Scientist: The site on the serine/threonine phosphatase stp mixes exposed hydrophobic side chains with charged ones. How does a small binder cover the greasy parts while giving the charges suitable partners?

The target is: MSAAFETAWGVATATGRRSGNEDSFLADPPVFVVADGMGGHEAGEVASAIVVQEFSDLRGRESIEPEDLFDRIERGAARIRALPAPPGRGAGTTLAGVVLSSRGGAPYWLVVNIGDSRVYRSADGVLEQVTVDHSEVQELLDSGELTPTEADDYPRRHVVTRAVGAFAQVRPELWMLPAGPNDRMLVCSDGLTGELSDEAILELLLTAGSPQQSADALVQAALAHGGHDNVTVVVVDGRGFDDADATVPSLTESDDDTHPRGDLDPVAEATL

The starting minibinder is: MDIKKARELVEKLLEAKTFEEAYELGKKIIEELDDSKDKNFFSRKVEESEKQPEPLRAIKQYMFRVEFILDWLEYLKRR

Modelled complex:
């Protein structure tokens, strides 16, 4: 009997006050991704769909590796660039997600980001953004040219600096996080974060019961707050699974939240 | 960039038993990086790690992510 890591998840998406929904998603273990399409005349819808479709052959795998993600992203990018487009009007999409990975038999969240869609981790009453936005405002924050307070009013705060298909070759950014039994992961497009604060998001993740109830509550709250953009969320719970006769598992993996995000001190030491 | 050398340095950093050892290895890893944004990012994270409650753990967390950069570069070479 090997330890199995199971997931439960929920998905919700809404067009909001836009004329169409250019977000796409795939939520099927071990893959949970959101893509936020961009480009005029419905090109964004095609771009986001292409990328998500490329991930579909990862369904049912036991563990995903960085190269598996690179392959799908690069195939998606090539297909998007091959779409007919007027000069200067190419399509593109963000990609954010979490996939299941394994190190030394222990379960891990492998997180990927290109663009300003996001992955958050909620554990033990704490919400942390795992991904770092590929946006003009984030680059200015990182350089010290803006303070967090100034970023809220920055006129170009929605400008994306990396996307699949819209740029030459784009390196995806990755994180590897130990997966704990109390983890609730949130994958979302910027239609959520443009409407709700992190505090509001956390409250909805904590008070809703199932992952599907959380996903529905988050989208409904974003729509109620304005719904100015397409909004898509995927909520994923990690469930430790042992044999039917397993004893109550230790909760220590989820209690190590006092350190910076990406607490990846050598996994082999922690799992052996 | 010498990907093999950079991987060996990251492995040594992850095995380091003191912050001072990991810090010196971190500087060598940063010297191997080609991209100025990567150099700046990891330089800031190495400095921030010293201020954390557990500096050795923090620097290992930040510098582990260099392995994904190396994975990407190897992937590009094979294509």
């Amino acid at each position: 009997m090997s330890a199995a890591f199971e997931t439960a998840w929920g998905v919700a998406t809404a067009t909001g006050r836009r004329s169409g929904n250019e977000d796409s998603f795939l939520a099927d273990p071990p893959v949970f991704v959101v893509a936020d399409g961009m480009g005029g005349h419905e090109a964004g819808e095609v771009a986001s769909a292409i990328v998500v479709q490329e991930f579909s052959d990862l369904r049912g795998r036991e563990s995903i590796e960085p190269e598996d993600l690179f392959d799908r992203i690069e195939r998606g990018a090539a297909r998007i660039r091959a779409l007919p487009a007027p000069p200067g009007r190419g399509a593109g999409t963000t990609l954010a997600g979490v996939v299941l990975s394994s190190r030394g038999g222990a379960p891990y969240w492998l997180v990927v980001n290109i663009g300003d869609s996001r992955v958050y981790r909620s554990a033990d009453g704490v919400l942390e953004q795992v991904t770092v936005d590929h946006s003009e405002v984030q680059e200015l924050l990182d350089s010290g040219e803006l303070t967090p307070t100034e970023a809220d009013d920055y006129p170009r705060r929605h400008v994306v600096t990396r996307a699949v298909g819209a740029f030459a070759q784009v390196r995806p950014e990755l994180w590897m996080l130990p997966a704990g039994p109390n983890d609730r992961m949130l994958v979302c497009s910027d239609g959520l974060t443009g409407e709700l604060s992190d505090e509001a998001i956390l409250e909805l993740l904590l008070t809703a019961g199932s992952p599907q109830q959380s996903a529905d509550a988050l989208v409904q709250a974003a729509l109620a707050h304005g719904g100015h953009d397409n909004v898509t969320v995927v909520v994923v719970d990690g469930r430790g699974f042992d044999d039917a006769d397993a004893t109550v598992p230790s909760l220590t993996e989820s209690d190590d939240d006092t350190h910076p995000r990406g607490d990846l001190d050598p996994v082999a030491e922690a799992t052996l | 960039m010498d990907i093999k050398k950079a991987r060996e340095l990251v492995e040594k950093l992850l095995e380091a038993k003191t912050f001072e050892e990991a810090y010196e290895l971190g500087k060598k890893i940063i010297e191997e990086l080609d991209d100025s944004k990567d150099k700046n990012f990891f330089s800031r994270k190495v400095e921030e790690s010293e201020k954390q409650p557990e500096p050795l753990r923090a620097i290992k967390q930040y510098m582990f992510r260099v392995e994904f950069i190396l994975d990407w570069l190897e992937y590009l070479k094979r294509r």

Colleague: Every structure and effect here comes from a model's prediction, not from measurement. The binder starts by laying its fourth helix across a target helix and neighboring strands, while its third helix reaches target Arg171. Each candidate mutates the working design, the best binder so far, and is compared with it.

Scientist: What about glutamine 61 to asparagine with phenylalanine 68 to tryptophan? On the fourth helix, Gln61 grazes target His259 and Asp265, while Phe68 rests against target Pro66, Leu174, Trp175 and Met176.

Colleague: That is a large predicted loss. Asn61 has no stable partner, and Trp68 hydrogen-bonds to the target's Leu174 backbone but leaves Trp175. The bigger ring may displace the helix.

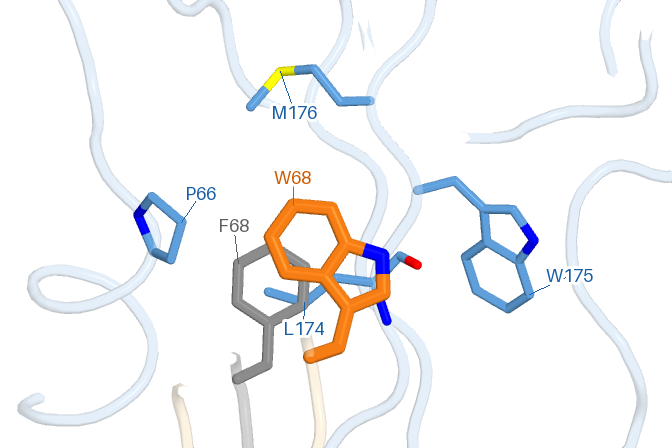
Phenylalanine 68 (gray) to tryptophan (orange), with target Pro66, Leu174, Trp175 and Met176 (blue). These views use one predicted model apiece and draw its polar contacts as dashes; the text follows the consensus of the predictions, so the two can differ.

Scientist: And aspartate 38 to serine with phenylalanine 68 to tyrosine? Asp38, on the third helix, forms a salt bridge with target Arg171.

Colleague: The predicted effect is strongly negative. Ser38 offers Arg171 only a hydrogen bond, and Tyr68 keeps just target Leu174. Either mutation could be responsible.

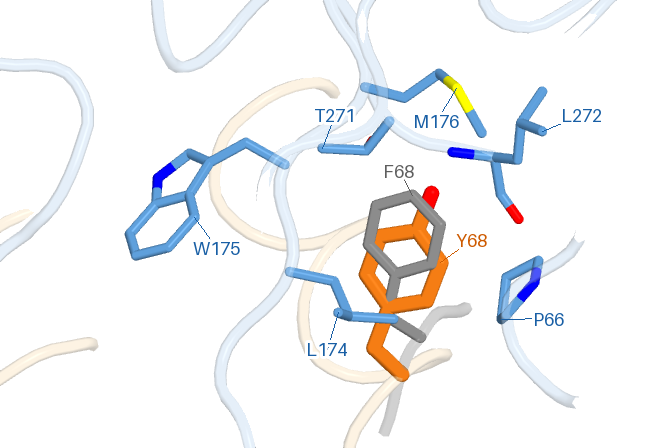
Phenylalanine 68 to tyrosine, near target Pro66, Leu174, Trp175 and Met176.

Scientist: Lysine 60 to asparagine? This fourth-helix lysine has no lasting target contact.

Colleague: The prediction is essentially unchanged. Asn60 also finds no partner, which probably explains it. Lys60 stays.

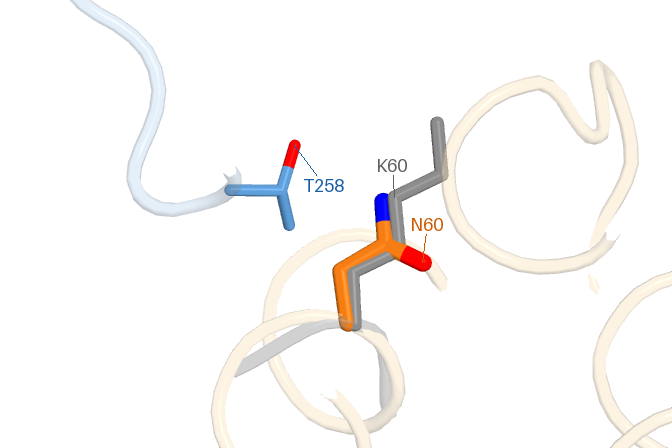
Lysine 60 to asparagine near target Thr258, with the old binder overlaid on the new pose.

Scientist: What does aspartate 38 to isoleucine do, at the bridge to target Arg171?

Colleague: It is expected to be a much weaker binder, and the model cannot place it reliably. Isoleucine cannot pair with arginine's charge, which suggests the salt bridge matters.

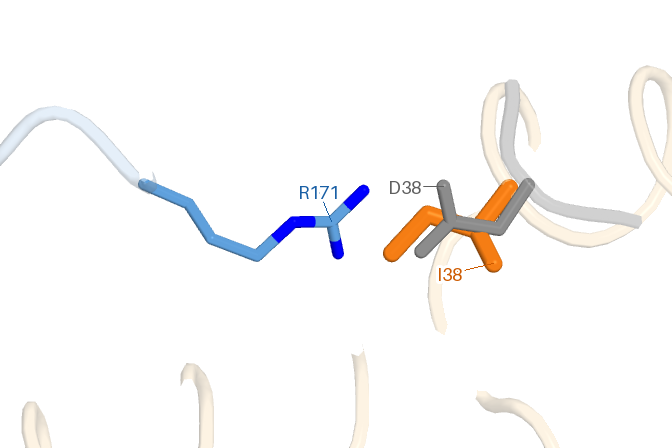
Aspartate 38 to isoleucine beside target Arg171, overlaid on the earlier pose.

Scientist: Take aspartate 71 to leucine with tyrosine 75 to tryptophan. On the fourth helix, binder Asp71 touches target Phe70, while Tyr75 covers target Glu67, Phe70, Asp71 and Glu74.

Colleague: A predicted gain, so this becomes the working design. Leu71 meets target Pro66, and Trp75 keeps tyrosine's contacts, including a hydrogen bond to target Asp71. Binder Arg44 also reaches the target's Asp142 backbone. A broader ring may help, as may removing a negative charge near target acids.

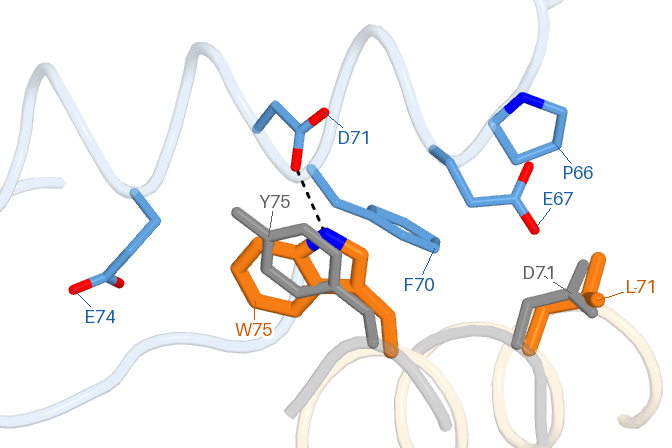
Tyrosine 75 to tryptophan and aspartate 71 to leucine, with target Pro66, Glu67, Phe70, Asp71 and Glu74.

Scientist: Arginine 79 to lysine? That terminal residue pairs with target Asp71.

Colleague: The predicted effect is neutral, and Arg79 stays. Lys79 pairs with target Glu74 instead, apparently an even trade.

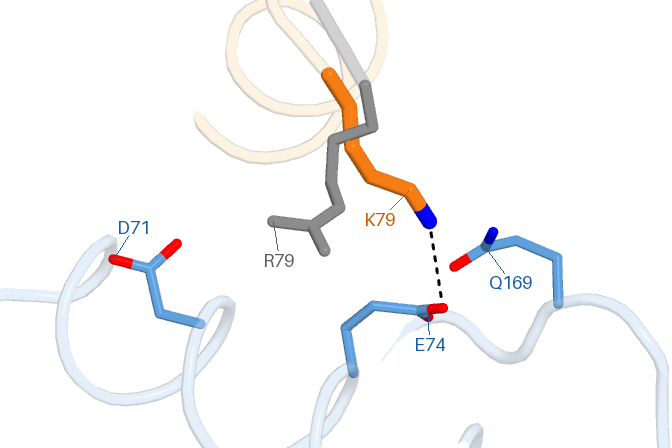
Arginine 79 to lysine, near target Asp71, Glu74 and Gln169.

Scientist: How about lysine 37 to arginine with tryptophan 75 to tyrosine? Lys37, on the third helix, has no stable partner, and Trp75 covers the target helix around Phe70.

Colleague: This candidate is less likely to bind, by the model. Arg37 stays unengaged and Tyr75 touches the same residues, though binder Arg44 loses its hydrogen bond. The smaller ring is the likelier cause, but it is not isolated.

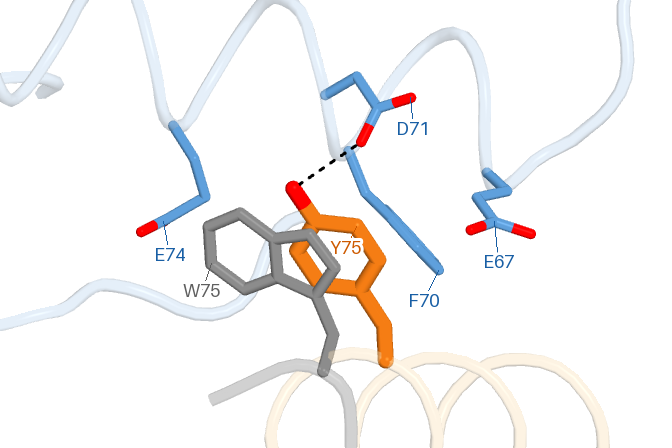
Tryptophan 75 to tyrosine, against target Glu67, Phe70, Asp71 and Glu74.

Scientist: Leucine 71 to arginine with tryptophan 72 to tyrosine? Leu71 touches target Pro66, and Trp72 lies against target Phe70 and the loop from Val170 to Pro172.

Colleague: There is no clear predicted change, so neither is kept. Arg71 bridges to target Glu65 and Glu67, while Tyr72 keeps most of the packing and hydrogen-bonds to target Gln169 and the Val170 backbone. Polar contacts may offset the smaller ring.

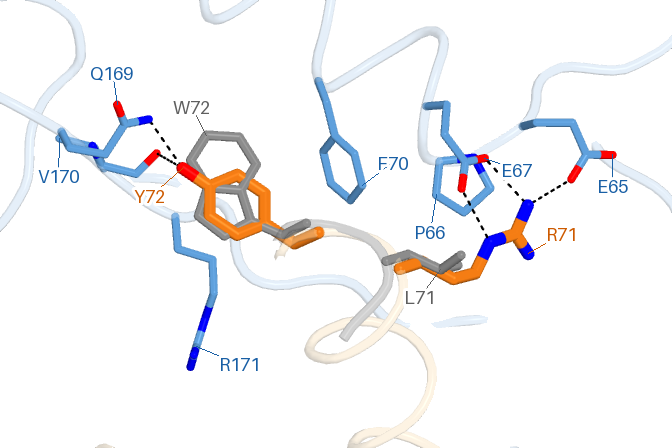
Tryptophan 72 to tyrosine and leucine 71 to arginine, with target Glu65, Glu67, Phe70, Gln169 and Val170.

Scientist: And arginine 65 to tyrosine with tryptophan 72 to asparagine? Arg65, midway along the fourth helix, pairs with target Glu173 and leans on Trp175.

Colleague: The predicted loss is large, with no trustworthy placement from which to read contacts. Giving up a salt bridge and a large ring together plausibly removes too much anchoring.

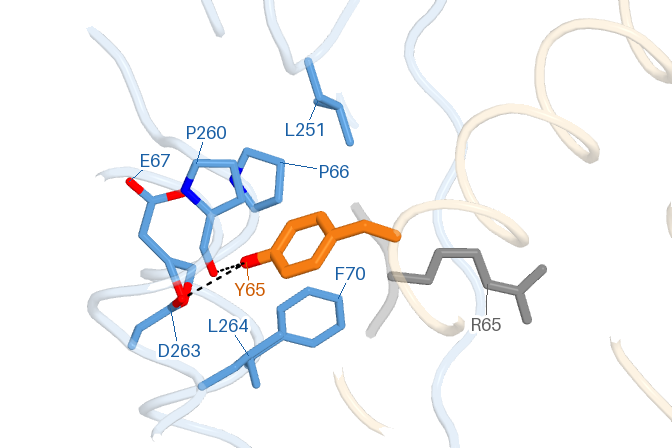
Arginine 65 to tyrosine, with target Pro66, Glu67, Phe70 and Asp263.

Scientist: What of arginine 65 to lysine with tryptophan 75 to lysine, at the contacts with target Glu173 and Phe70 respectively?

Colleague: The predicted effect is negative. Lys65 preserves the salt bridge, and Lys75 pairs with target Asp71 and Glu74. Those charges may not replace tryptophan's broad surface, although either mutation could contribute.

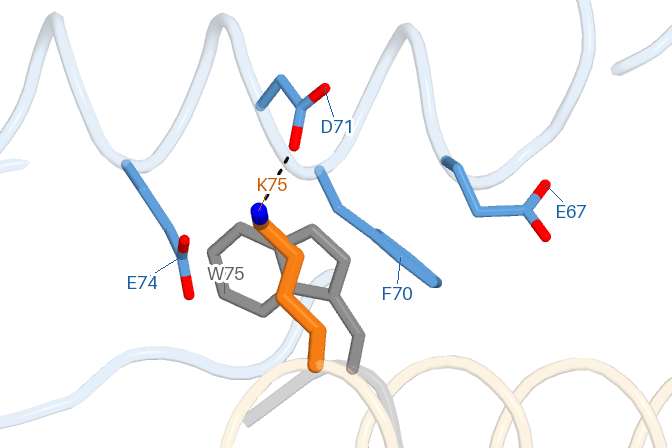
Tryptophan 75 to lysine, against target Glu67, Phe70, Asp71 and Glu74.

Scientist: Arginine 57 to histidine with arginine 65 to tryptophan? Arg57, early in the fourth helix, only brushes target Asp257, whereas Arg65 holds target Glu173.

Colleague: A weaker binder is expected. His57 is unengaged. Trp65 contacts target Trp175 and the Leu174 backbone, but the bridges to target Glu173 and Arg171 both disappear, which may outweigh new ones from the binder's first helix.

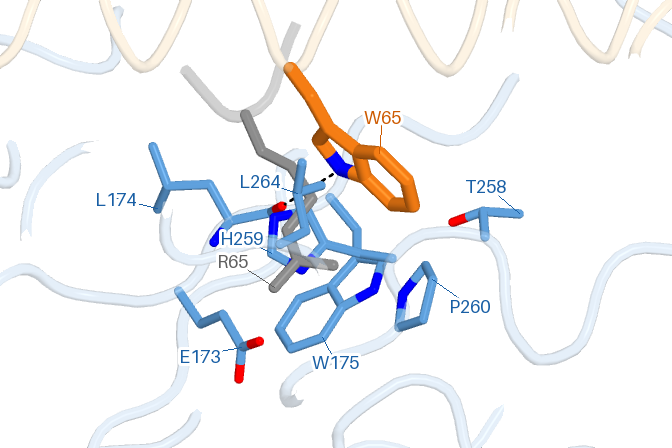
Arginine 65 to tryptophan, near target Glu173, Leu174 and Trp175.

Scientist: Consider aspartate 38 to tryptophan with phenylalanine 41 to asparagine. Asp38 pairs with target Arg171, and nearby Phe41 skims target Asp142.

Colleague: That gives a predicted loss. Neither new side chain holds the target. The missing salt bridge is again a likely cause, despite added contacts with target Arg103 and Tyr108.

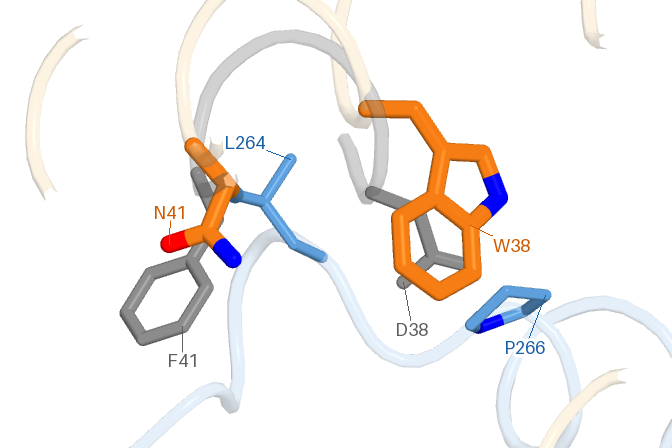
Aspartate 38 to tryptophan and phenylalanine 41 to asparagine near target Leu264 and Pro266, with the old binder overlaid on the new pose.

Scientist: Phenylalanine 68 to histidine, in the patch of target Pro66, Leu174, Trp175 and Met176?

Colleague: It is about as likely to bind, by the model, and Phe68 stays. His68 keeps target Leu174 and Trp175, while binder Phe64 gains target Tyr108 and binder Glu67 pairs with target Arg103. A compact ring seems tolerable, perhaps helped by those additions.

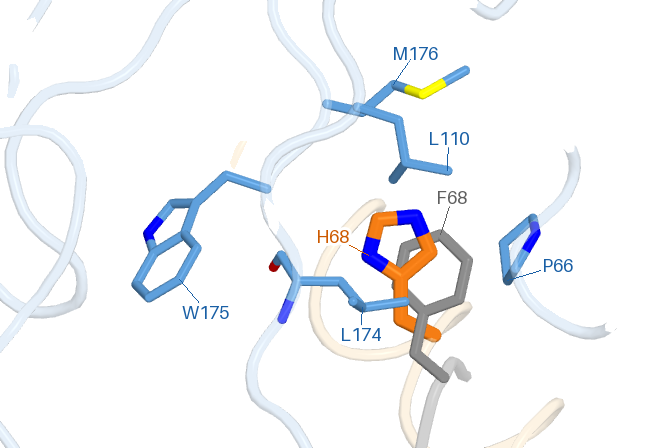
Phenylalanine 68 to histidine, with target Pro66, Leu110, Leu174, Trp175 and Met176.

Scientist: Glutamine 61 to tyrosine? In the working design, Gln61 has no persistent contact.

Colleague: The predicted effect is positive, and Tyr61 joins the working design. It lies against target Trp175 and Leu177 and hydrogen-bonds to Trp175, probably using surface that glutamine leaves uncovered. The binder also shifts, bringing its Glu11 and Leu14 onto target Arg103.

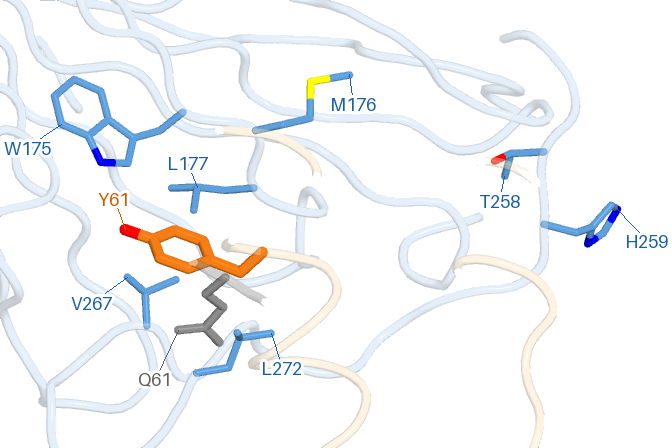
Glutamine 61 to tyrosine, beside target Trp175, Met176 and Leu177.

Scientist: Alanine 58 to isoleucine with tryptophan 72 to valine? Ala58, on the fourth helix, has no regular partner, while Trp72 spans target Phe70 and Gln169 through Pro172.

Colleague: By the model, this is far less likely to bind, and it sits differently. Ile58 is unengaged, and Val72 reaches only target Phe70. Valine is probably too short to reach the loop as well.

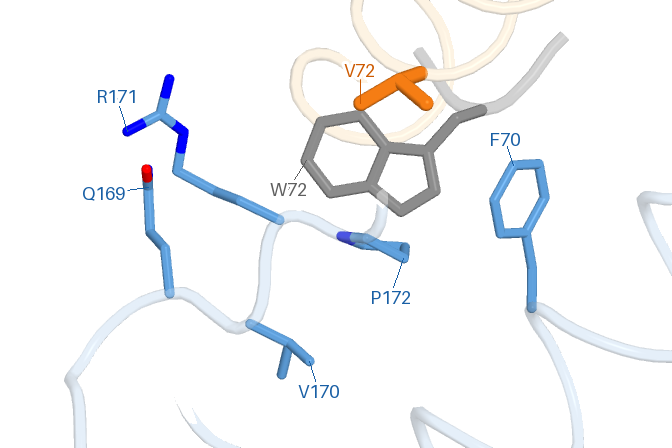
Tryptophan 72 to valine, with target Phe70 and Gln169 through Pro172.

Scientist: Phenylalanine 68 to tryptophan with tryptophan 75 to tyrosine? Phe68's patch now includes target Leu110, and Trp75 still covers target Phe70.

Colleague: A large loss is predicted, with a different binding arrangement. Trp68 loses target Leu110 and Trp175 and picks up Leu272, while Tyr75 stays on the target helix. Excess bulk at 68 is again plausible, though tyrosine may share the cost.

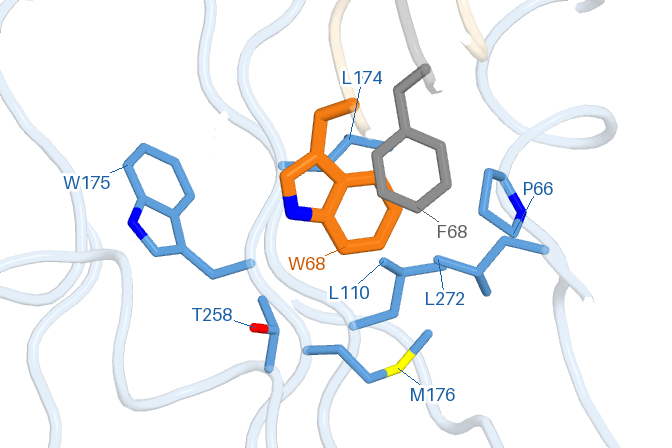
Phenylalanine 68 to tryptophan, with target Pro66, Leu110, Leu174, Trp175, Met176 and Leu272.

Scientist: And aspartate 38 to glycine with phenylalanine 68 to glutamine, at the bridge to target Arg171 and that same patch?

Colleague: The predicted effect is sharply negative. Gly38 has no partner, Gln68 keeps only target Pro66 and Leu174, and the binder's first helix leaves target Arg103. Lost charge pairing and reduced packing may both contribute.

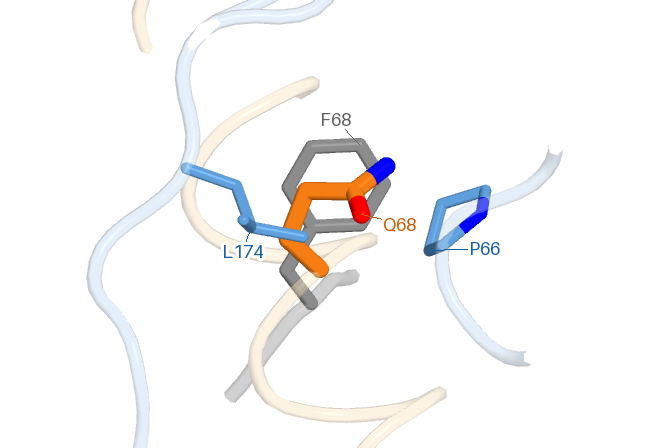
Phenylalanine 68 to glutamine near target Pro66 and Leu174, with the old binder overlaid on the new pose.

Scientist: Which design comes out best overall?

Colleague: The one carrying glutamine 61 to tyrosine, aspartate 71 to leucine and tyrosine 75 to tryptophan. It is expected to be a much stronger binder than the start, and its interface is confidently predicted.

Its sequence is: MDIKKARELVEKLLEAKTFEEAYELGKKIIEELDDSKDKNFFSRKVEESEKQPEPLRAIKYYMFRVEFILLWLEWLKRR

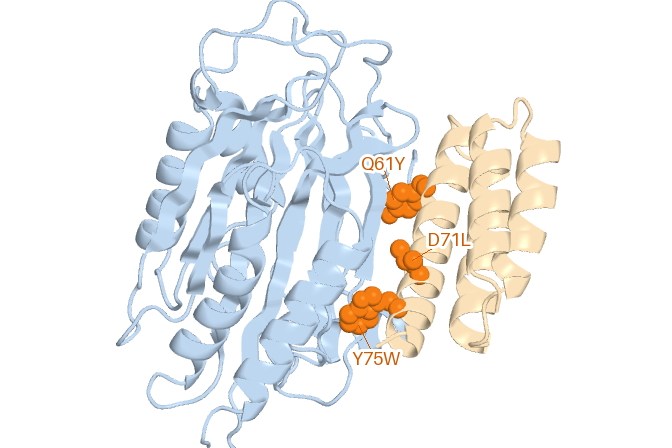
The final complex, with the target pale blue, the binder pale orange and the mutated side chains as orange spheres.

Scientist: So what does this target want from a binder?

Colleague: The predictions favor a helix with an aromatic face: Tyr61 against target Trp175 and Leu177, a compact ring at 68 over target Leu174 and Trp175, a ring at 72 spanning target Phe70 and the nearby loop, and Trp75 on the target helix. Leu71, which arrives together with Trp75, covers target Pro66. Around that face they favor complementary charges, with binder Asp38 facing target Arg171 and binder Arg65 facing target Glu173.

Positions 60 and 79 appear more forgiving. The clearest thing to avoid is losing the acid at 38. Larger rings at 68, small side chains at 72, aromatics at 65 and replacements for Trp75 also look unfavorable, though that evidence comes from paired mutations.